Designing an antibody against a Photobacterium RNA polymerase sigma factor

A glutamine on a helix of the target meets both side chains and backbone of the antibody's CDR-H3 loop, with aspartates to one side of it and leucines to the other. The target is an RNA polymerase sigma factor from Photobacterium, possibly a single domain of it, and the binder is an antibody Fv.

Target sequence: MNILNNGLLNESDLICFFQKNRIKRNEIFSLLIKPYWSSLYSRCMYRINDRSSIDDVVQDVLLRIYQALPKYFHKGMFKTWIYTIADNVCYSHLAKKMIYNKKKHFNK

Starting design: VH: QVQLVESGGNVVQPGRSLRLSCTASGFISIFTNFHWVRQAPDKGLEWVAIIKQLSGRQFYADSVKGRFTISRDNSKDTLYLQMNSLRAEDTAVYYCAKSEYIFYQDYGMDVWGQGTTVTVSS VL: DIQMTQSPSTLSASVGDRVTITCRASQSISSYLAWYQQKPGKAPKLLIYKASTLQSGVPSRFSGSGSGTEFTLTISGLQPDDFATYYCQQYYSGYTFGQGTKVEIK

In silico complex, binder last:
């Protein structure tokens, strides 16, 4: 089945496809996160309250979710799970113990 | 496949305003950032502005700061460039473009519109 | 602001030639450089990003190299479709295009 040609796919199908396939992971990840992004962004911005830091915080949140998603197995808990990751990233940022595994690129 | 289409280019007098639109079709990921890039007649490319999708932050070239505003309406998949206090040197073809910024990696401006022409003259 | 200077401004070449275009940054930009091709009346087309990574669908006769302040675009075995203007663009801090290099038929 060509999952990308079927239009609307449920969250469980997208998670399964992400975990079983290494191709198109960024596209599938975007489809998974897009319904929650407004809420995730608001959650991060409320906690950080620093517009100059938000670009890095949102990249860190997304990277942590992406890295943890292959091991996600708690059906029906996805929203709570990504919110927990976002909160933990925000706490790490506030404690000024930001751990970056990737090279940063800043635009002025 | 993503397609971008600009509109709103016109001939206007110096000091006037114009609003350009860019409509996106196809799959737009959460990692996509949108740009305006312009090209004066027989000249090179000049970057104008970016809006970052994830943070909503906007950045401008010094030549347009305070006069131009980039914005986006996600409900219509539409990008805008509001151009105020137009000058003769703003005469150009204006392109919208997209780039992917994924986990601190920028993949360049991989999709461009066909451009819309702005002429500022008396 | 990071300034990008291309050389040469214009280059005459024949089909089959090896063509090299250089781009120099006013300060180190690491490998955050892209190359674009533009034909008259058309939008630019991305060829290379991250200094050396070929964009999907771009012929393998195009290659990029360099880091820091000096970068090259090489076209091995120039084809009729390759007569165009080429722009480098840094994206290390802001976005800046070089002034362009026009590749013309000899």
């Amino acid at each position: 089945m060509n999952i990308l040609n079927n239009g609307l796919l449920n969250e469980s199908d997208l998670i399964c496809f992400f975990q079983k396939n290494r191709i198109k992971r960024n596209e599938i990840f975007s489809l998974l996160i897009k319904p929650y992004w407004s809420s995730l962004y608001s959650r991060c911005m409320y906690r950080i309250n620093d517009r100059s830091s938000i670009d890095d915080v949102v990249q860190d949140v997304l990277l942590r979710i992406y890295q943890a998603l292959p091991k996600y197995f708690h059906k029906g808990m996805f929203k709570t799970w990504i919110y927990t990751i976002a909160d933990n990233v925000c706490y790490s940022h506030l404690a000024k113990k930001m751990i970056y595994n990737k090279k940063k690129h800043f635009n002025k | 496949q993503v397609q971008l289409v600009e509109s709103g280019g016109n001939v206007v007098q110096p000091g006037r305003s114009l609003r350009l639109s860019c409509t996106a079709s196809g799959f737009i990921s959460i990692f996509t950032n949108f740009h305006w890039v312009r090209q004066a007649p027989d000249k090179g490319l000049e970057w104008v502005a970016i809006i970052k999708q994830l943070s909503g932050r906007q950045f401008y070239a010094d030549s347009v700061k305070g006069r131009f505003t980039i914005s986006r309406d996600n409900s219509k998949d539409t990008l805008y460039l509001q151009m105020n206090s137009l000058r003769a040197e703003d005469t150009a073809v204006y392109y919208c473009a997209k780039s992917e910024y994924i986990f601190y990696q920028d993949y360049g401006m991989d999709v461009w519109g066909q451009g819309t022409t702005v002429t500022v003259s008396s | 602001d990071i300034q990008m200077t291309q050389s040469p401004s214009t280059l005459s070449a024949s089909v089959g030639d090896r063509v090299t275009i250089t781009c120099r940054a006013s300060q180190s930009i690491s490998s955050y450089l892209a190359w674009y091709q533009q034909k008259p009346g058309k939008a630019p087309k991305l060829l290379i990003y991250k200094a050396s990574t070929l964009q999907s669908g771009v012929p393998s006769r195009f290659s990029g190299s360099g880091s820091g302040t000096e970068f090259t675009l090489t076209i091995s075995g120039l084809q009729p479709d390759d007569f165009a203007t080429y722009y480098c663009q840094q994206y290390y801090s802001g976005y800046t295009f070089g002034q362009g290099t026009k590749v013309e038929i000899k």

All structures and binding effects here are computed, and only experiments could confirm them. Numbering runs sequentially along each chain. Each variant is built on the running best and compared with it, and its substitutions are carried forward only where stated.

We begin with heavy-chain F31E in CDR-H1, where Phe31 rests against target Phe29. The F31E variant is predicted to lose much of its affinity for the target. No reliable bound arrangement emerges, probably because a charged carboxylate is a poor partner for an aromatic surface.

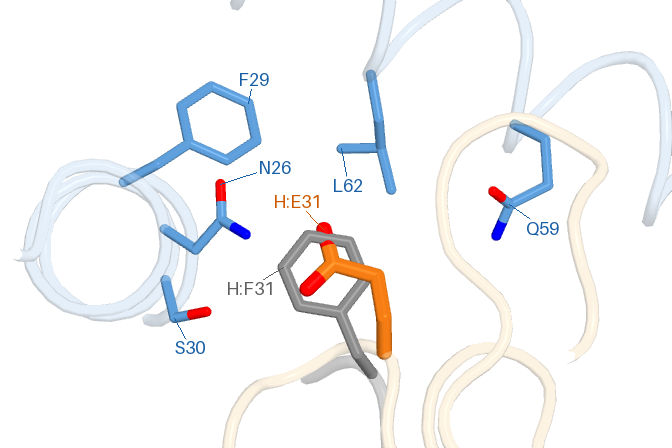
Heavy-chain F31E, with the old side chain in gray, the new one in orange, and target residues including Phe29 and Leu62 in blue. The close-ups each come from a single predicted structure, whose polar contacts are dashed; the discussion ignores those that don't recur across predictions.

Heavy-chain Y104K changes a CDR-H3 tyrosine that hydrogen-bonds to target Asp60, Gln59 and the backbone of Asp56. Incorporating Y104K is expected to leave affinity about the same. Lysine keeps the backbone bond to Gln59 and forms a salt bridge with Asp60, apparently trading one polar interaction for another of similar worth. Tyrosine stays.

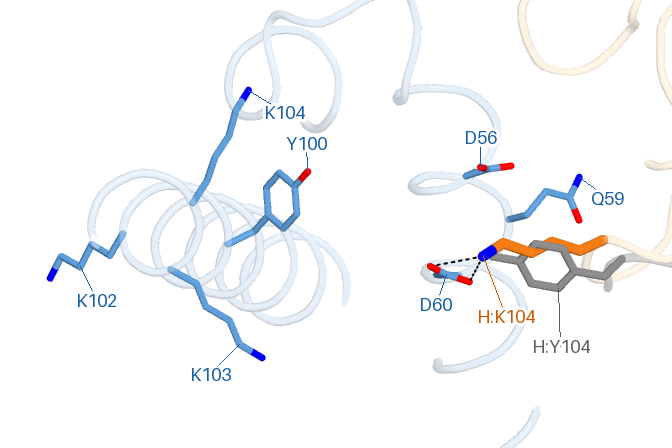
Heavy-chain Y104K beside target Asp56, Gln59 and Asp60.

Light-chain Y32N alters a CDR-L1 residue with no lasting target contact. After Y32N, the binder is predicted to hold the target more tightly than the running best does. Asparagine makes no lasting contact either, so the contacts do not explain the gain. Y32N is carried forward.

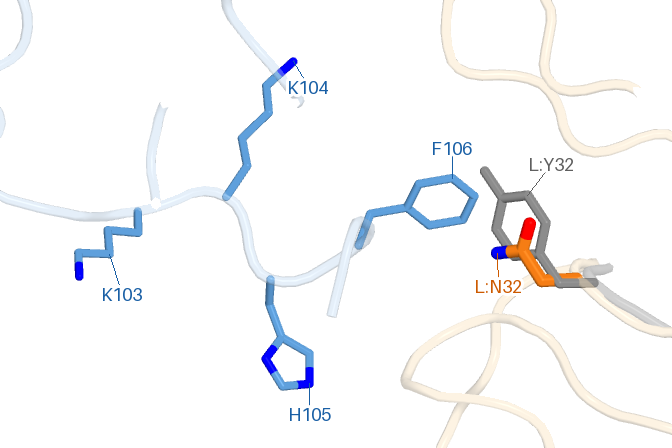
Light-chain Y32N with target Lys103, Lys104, His105 and Phe106.

Heavy-chain F31M and R57G come together. Phe31 touches target Phe29, while Arg57 in CDR-H2 lies along target Arg51 and Ile54 and forms a salt bridge with Asp55. The pair greatly weakens predicted binding. Methionine only grazes the target and glycine loses touch with it. Lost packing and lost charge pairing may both contribute.

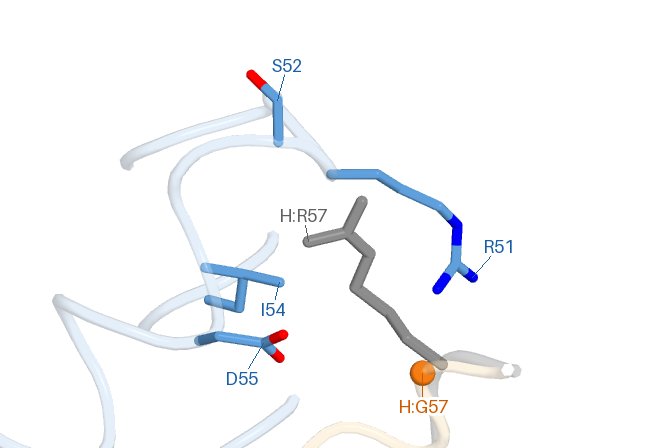
Heavy-chain R57G near target Arg51, Ile54 and Asp55.

Heavy-chain F103M replaces a CDR-H3 ring that sits on target Leu62, Leu63 and Tyr66. Carrying F103M, the binder forms a modelled interaction that is weaker than that of the running best. Methionine reaches the same residues and keeps the backbone hydrogen bond to target Gln59, which suggests that a flexible chain fills this hydrophobic patch less well than a flat ring.

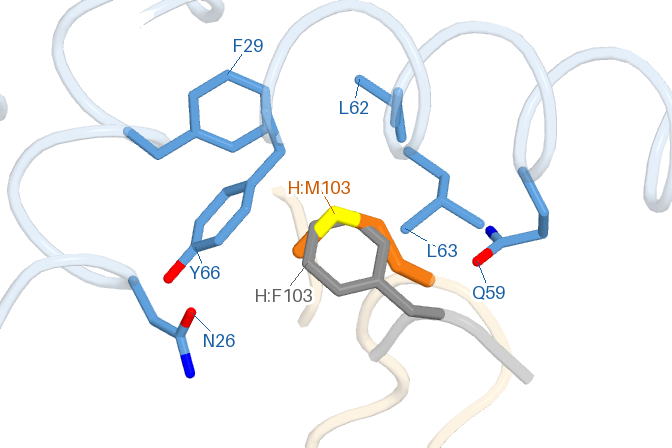
Heavy-chain F103M with target Leu62, Leu63 and Tyr66.

In CDR-H2, heavy-chain L54M changes a leucine nestled against target Trp37, Val58 and Leu62. The thing to know about L54M is that it sharply weakens the computed interaction. Methionine keeps those neighbours and adds target Gln59, so the contacts offer no clear cause. Leucine's particular shape may matter.

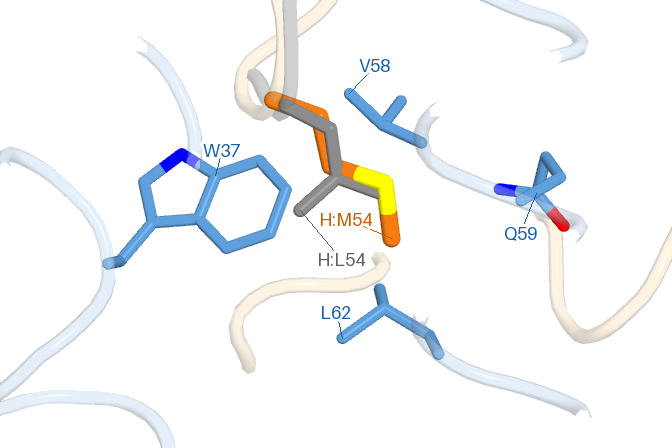
Heavy-chain L54M among target Trp37, Val58, Gln59 and Leu62.

Heavy-chain Y101I replaces a CDR-H3 tyrosine that leans on target Gln59. The Y101I variant is expected to lose a great deal of affinity. Isoleucine scarcely reaches the glutamine, and heavy-chain Leu54 loses contact with target Val58. The broad ring probably covers the glutamine better than a short, branched chain can.

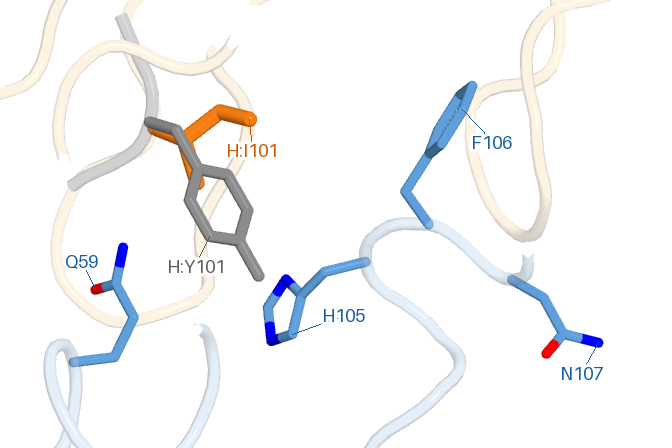
Heavy-chain Y101I with target Gln59, His105 and Phe106.

Consider heavy-chain R57L with F103G. The arginine pairs with target Asp55, and the phenylalanine covers the patch around target Leu63. Incorporating both is predicted to reduce affinity severely. The complex cannot be modelled with confidence, plausibly because a salt bridge and a hydrophobic anchor disappear at once.

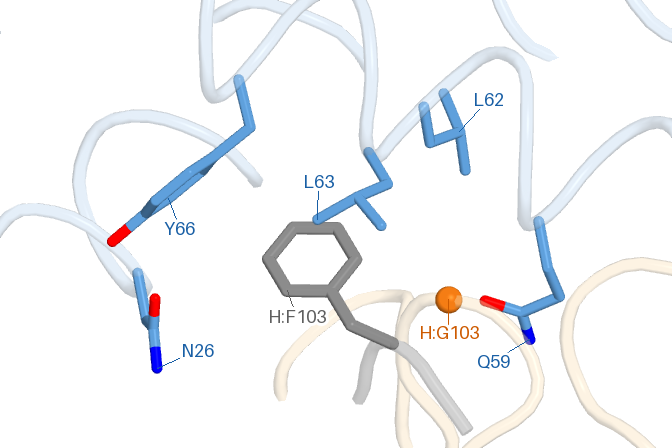
Heavy-chain F103G facing target Leu62, Leu63 and Tyr66.

Heavy-chain S55G and Y101T alter the CDR-H2 serine that hydrogen-bonds to target Tyr41 and Asp55, and the tyrosine on target Gln59. After these substitutions, the modelled binder holds on far more loosely than the running best does. Both new residues only brush the target, the binder shifts, and heavy-chain Lys52 loses its salt bridge to target Asp55. The smaller side chains may leave the loops poorly supported, though their effects cannot be separated here.

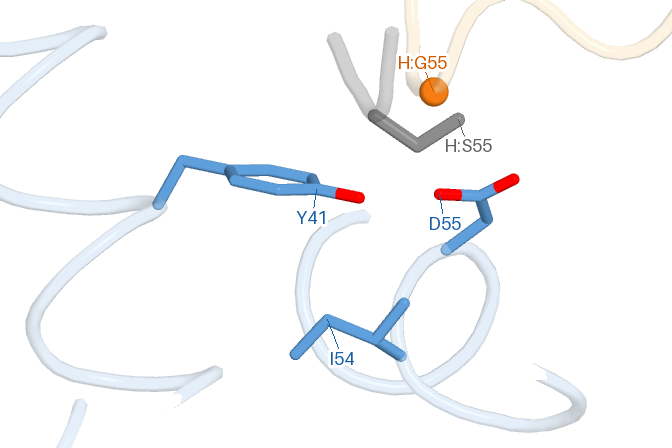
Heavy-chain S55G near target Tyr41, Ile54 and Asp55.

In CDR-H1, heavy-chain F27Y and F31I change the rings that contact target Glu27 and Leu31, and target Phe29, respectively. Together they weaken predicted binding. Tyrosine keeps only Leu31, isoleucine merely skims target Ser30, and the binder moves, breaking the backbone hydrogen bond from heavy-chain Ile30 to that serine. Poorer seating of the loop is a likely cause.

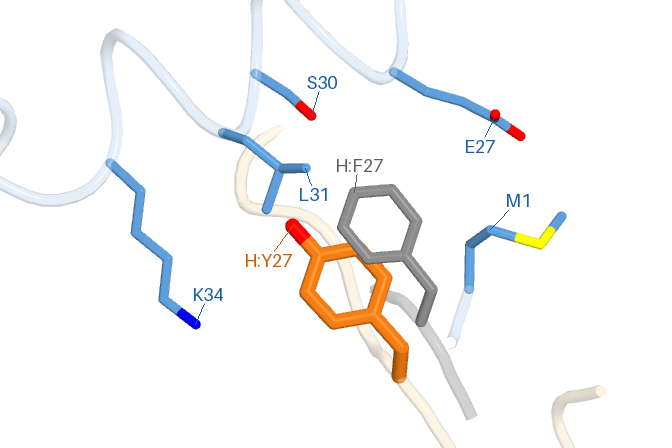
Heavy-chain F27Y beside target Glu27, Leu31 and Lys34.

Heavy-chain I102Y enlarges a CDR-H3 residue that touches target Asn26. Carrying I102Y, the binder forms an interaction computed to be much weaker than that of the running best. Tyrosine still touches Asn26, so the contacts leave the loss unexplained, although the extra bulk may be hard to accommodate.

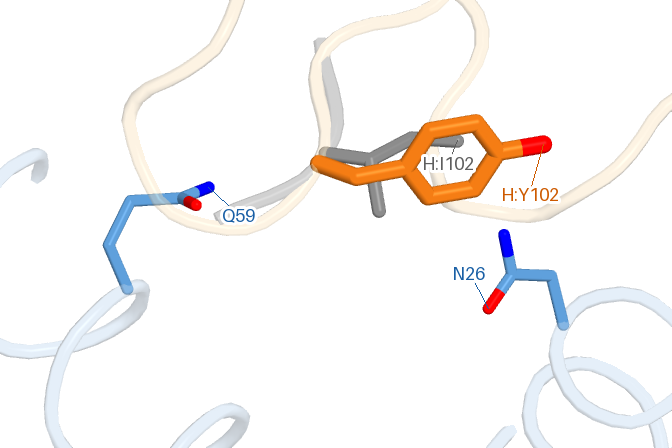
Heavy-chain I102Y with target Asn26 and Gln59.

Heavy-chain L54I moves the branch point of the side chain that meets target Trp37, Val58 and Leu62. The thing to know about L54I is that it weakens the predicted interaction. Isoleucine keeps Trp37 and Val58 but misses Leu62. Taken with L54M, this suggests that the site selects for shape as well as hydrophobicity.

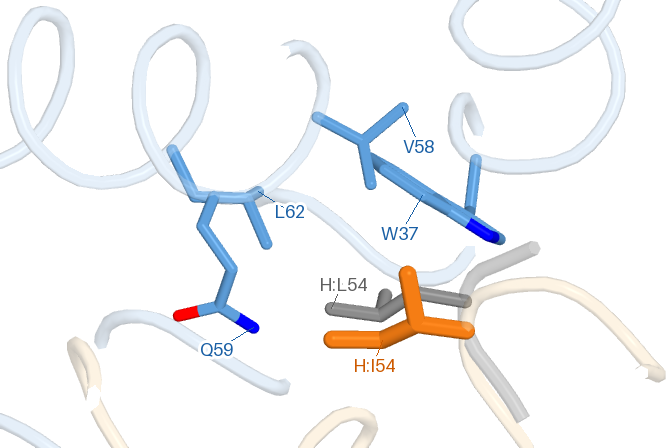
Heavy-chain L54I among target Trp37, Val58 and Leu62.

Heavy-chain G56R comes with light-chain G94N. The former glycine, in CDR-H2, just brushes target Arg51, and the latter, in CDR-L3, has no persistent contact. This variant is predicted to gain affinity. Arg56 lies against target Tyr41 and makes a backbone hydrogen bond to Arg51, while heavy-chain Ser55 settles against target Ile54 and Asp55. Arginine's long side chain suits an aromatic neighbour and may explain the gain, but light-chain Asn94, though still without steady contact, could help indirectly. Both substitutions are carried forward.

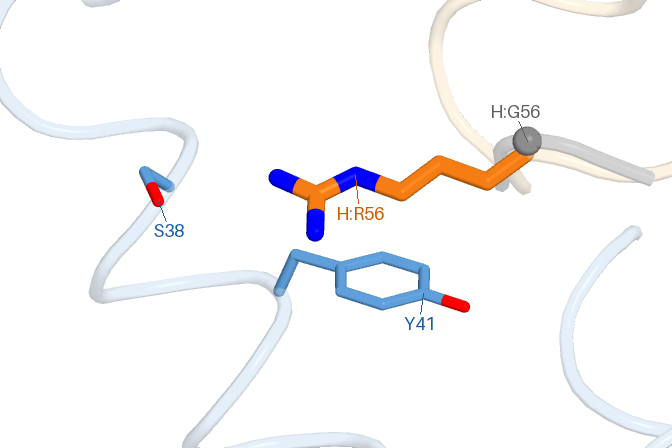
Heavy-chain G56R beside target Ser38 and Tyr41.

Heavy-chain F103S returns to the ring on target Leu62, Leu63 and Tyr66. Incorporating F103S is expected to reduce affinity drastically. No dependable binding geometry is found, presumably because small, polar serine cannot cover the patch.

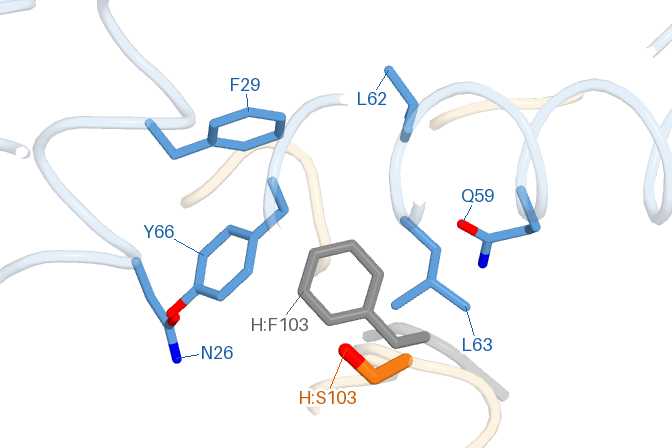
Heavy-chain F103S facing target Leu62, Leu63 and Tyr66.

Heavy-chain R56N and F103I change the arginine on target Tyr41 and that same ring. The combination greatly weakens computed binding. Asparagine keeps the backbone bond to target Arg51 but leaves Tyr41, while isoleucine retains the ring's partners. Lost tyrosine packing, a poorer fit on the patch, or both could be responsible.

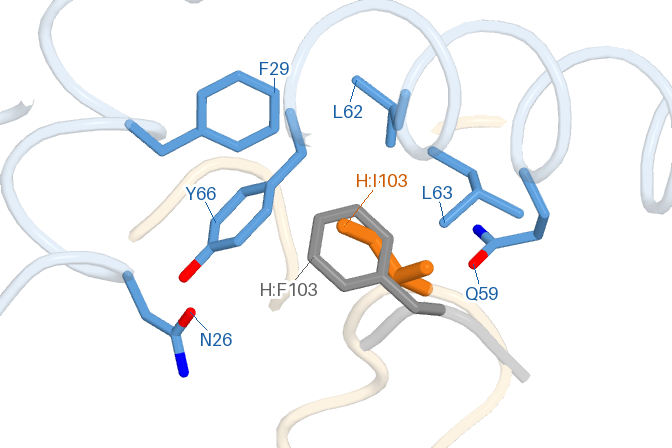
Heavy-chain F103I with target Gln59, Leu62, Leu63 and Tyr66.

Heavy-chain R56G and Y101E replace the side chains lying on target Tyr41 and Gln59, respectively. After both, the binder is predicted to hold on more loosely than the running best does. Glycine has no stable contact and glutamate hardly meets Gln59, so lost packing is the likely reason. The contacts do not show why the loss is milder than with Y101I alone.

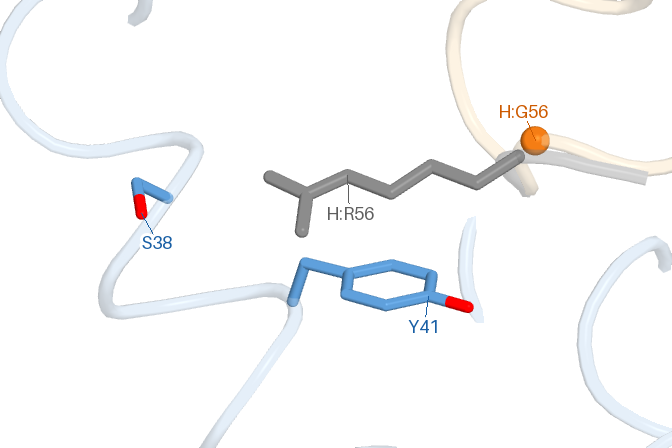
Heavy-chain R56G beside target Ser38 and Tyr41.

Heavy-chain F27D and F103G replace the ring on target Glu27 and Leu31 and the ring on the patch around target Leu63. Carrying both, the binder forms a far weaker predicted interaction than the running best does. Its placement becomes uncertain. Both substitutions remove hydrophobic surface, and the aspartate may also repel target Glu27.

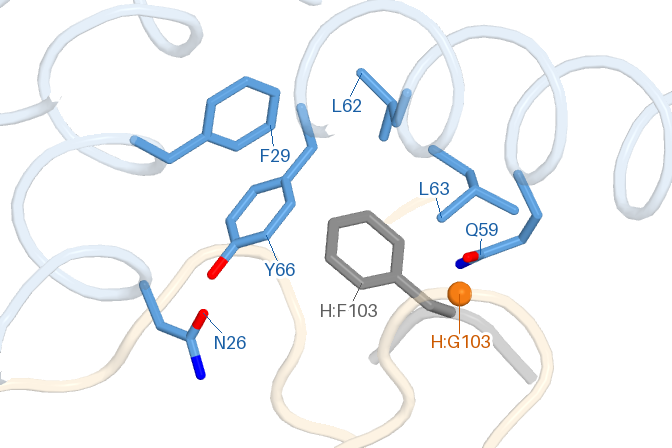
Heavy-chain F103G with target Phe29, Leu62, Leu63 and Tyr66.

Heavy-chain F103V puts valine in place of the ring on target Leu62, Leu63 and Tyr66. The thing to know about F103V is that it greatly weakens the modelled interaction. The backbone bond to target Gln59 survives, but packing shrinks to Leu63 alone. Valine seems too short to span the patch.

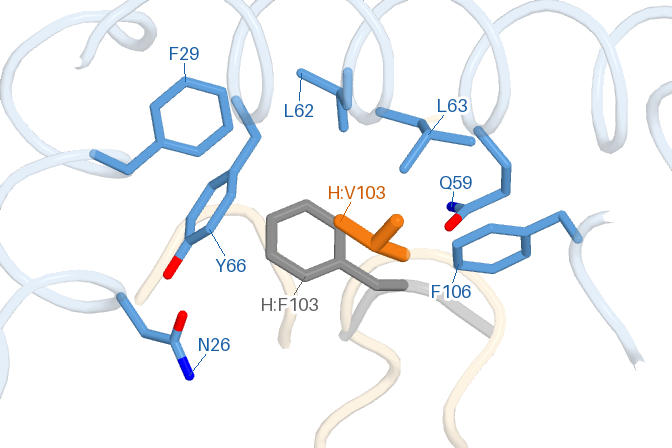
Heavy-chain F103V facing target Leu62, Leu63 and Tyr66.

The best design overall carries heavy-chain G56R with light-chain Y32N and G94N. It is predicted to bind far better than the starting design, and its interface is modelled with confidence.

Final design: VH: QVQLVESGGNVVQPGRSLRLSCTASGFISIFTNFHWVRQAPDKGLEWVAIIKQLSRRQFYADSVKGRFTISRDNSKDTLYLQMNSLRAEDTAVYYCAKSEYIFYQDYGMDVWGQGTTVTVSS VL: DIQMTQSPSTLSASVGDRVTITCRASQSISSNLAWYQQKPGKAPKLLIYKASTLQSGVPSRFSGSGSGTEFTLTISGLQPDDFATYYCQQYYSNYTFGQGTKVEIK

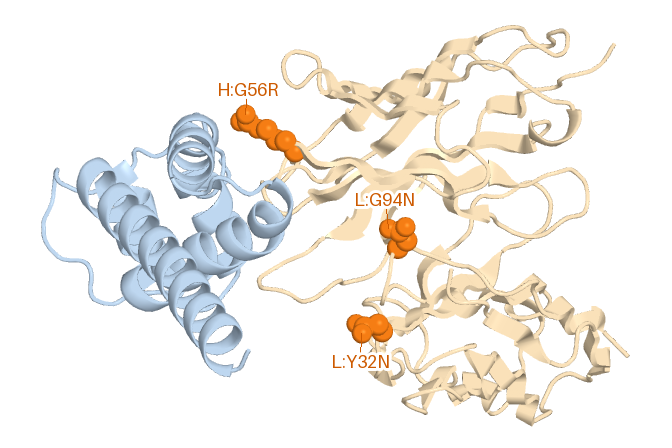
The final complex, with the target in pale blue, the binder in pale orange, and side chains that differ from the start as orange spheres.

Against this target, the predictions favor an interface carried by the heavy-chain loops, with closely fitted hydrophobic side chains. Heavy-chain Phe103 suits target Leu62, Leu63 and Tyr66, and heavy-chain Leu54 suits target Trp37, Val58 and Leu62. They also favor keeping heavy-chain Tyr101 on target Gln59, heavy-chain Ile102 on target Asn26, and heavy-chain Phe31 on target Phe29.

Around the target's aspartates, the favored designs offer hydrogen-bond donors or positive charge: tyrosine or lysine at heavy-chain position 104 for Asp60, and heavy-chain Lys52, Ser55 and Arg57 for Asp55. Heavy-chain Lys52 is never varied, and support for heavy-chain Phe27, Ser55, Arg56 and Arg57, as for light-chain Asn94, comes only from paired substitutions. Light-chain Asn32 is favored on its own, despite making no steady contact. The predictions argue against shrinking the contacting rings, placing acidic or small polar residues on hydrophobic surfaces, and assuming that one hydrophobic side chain can stand in for another.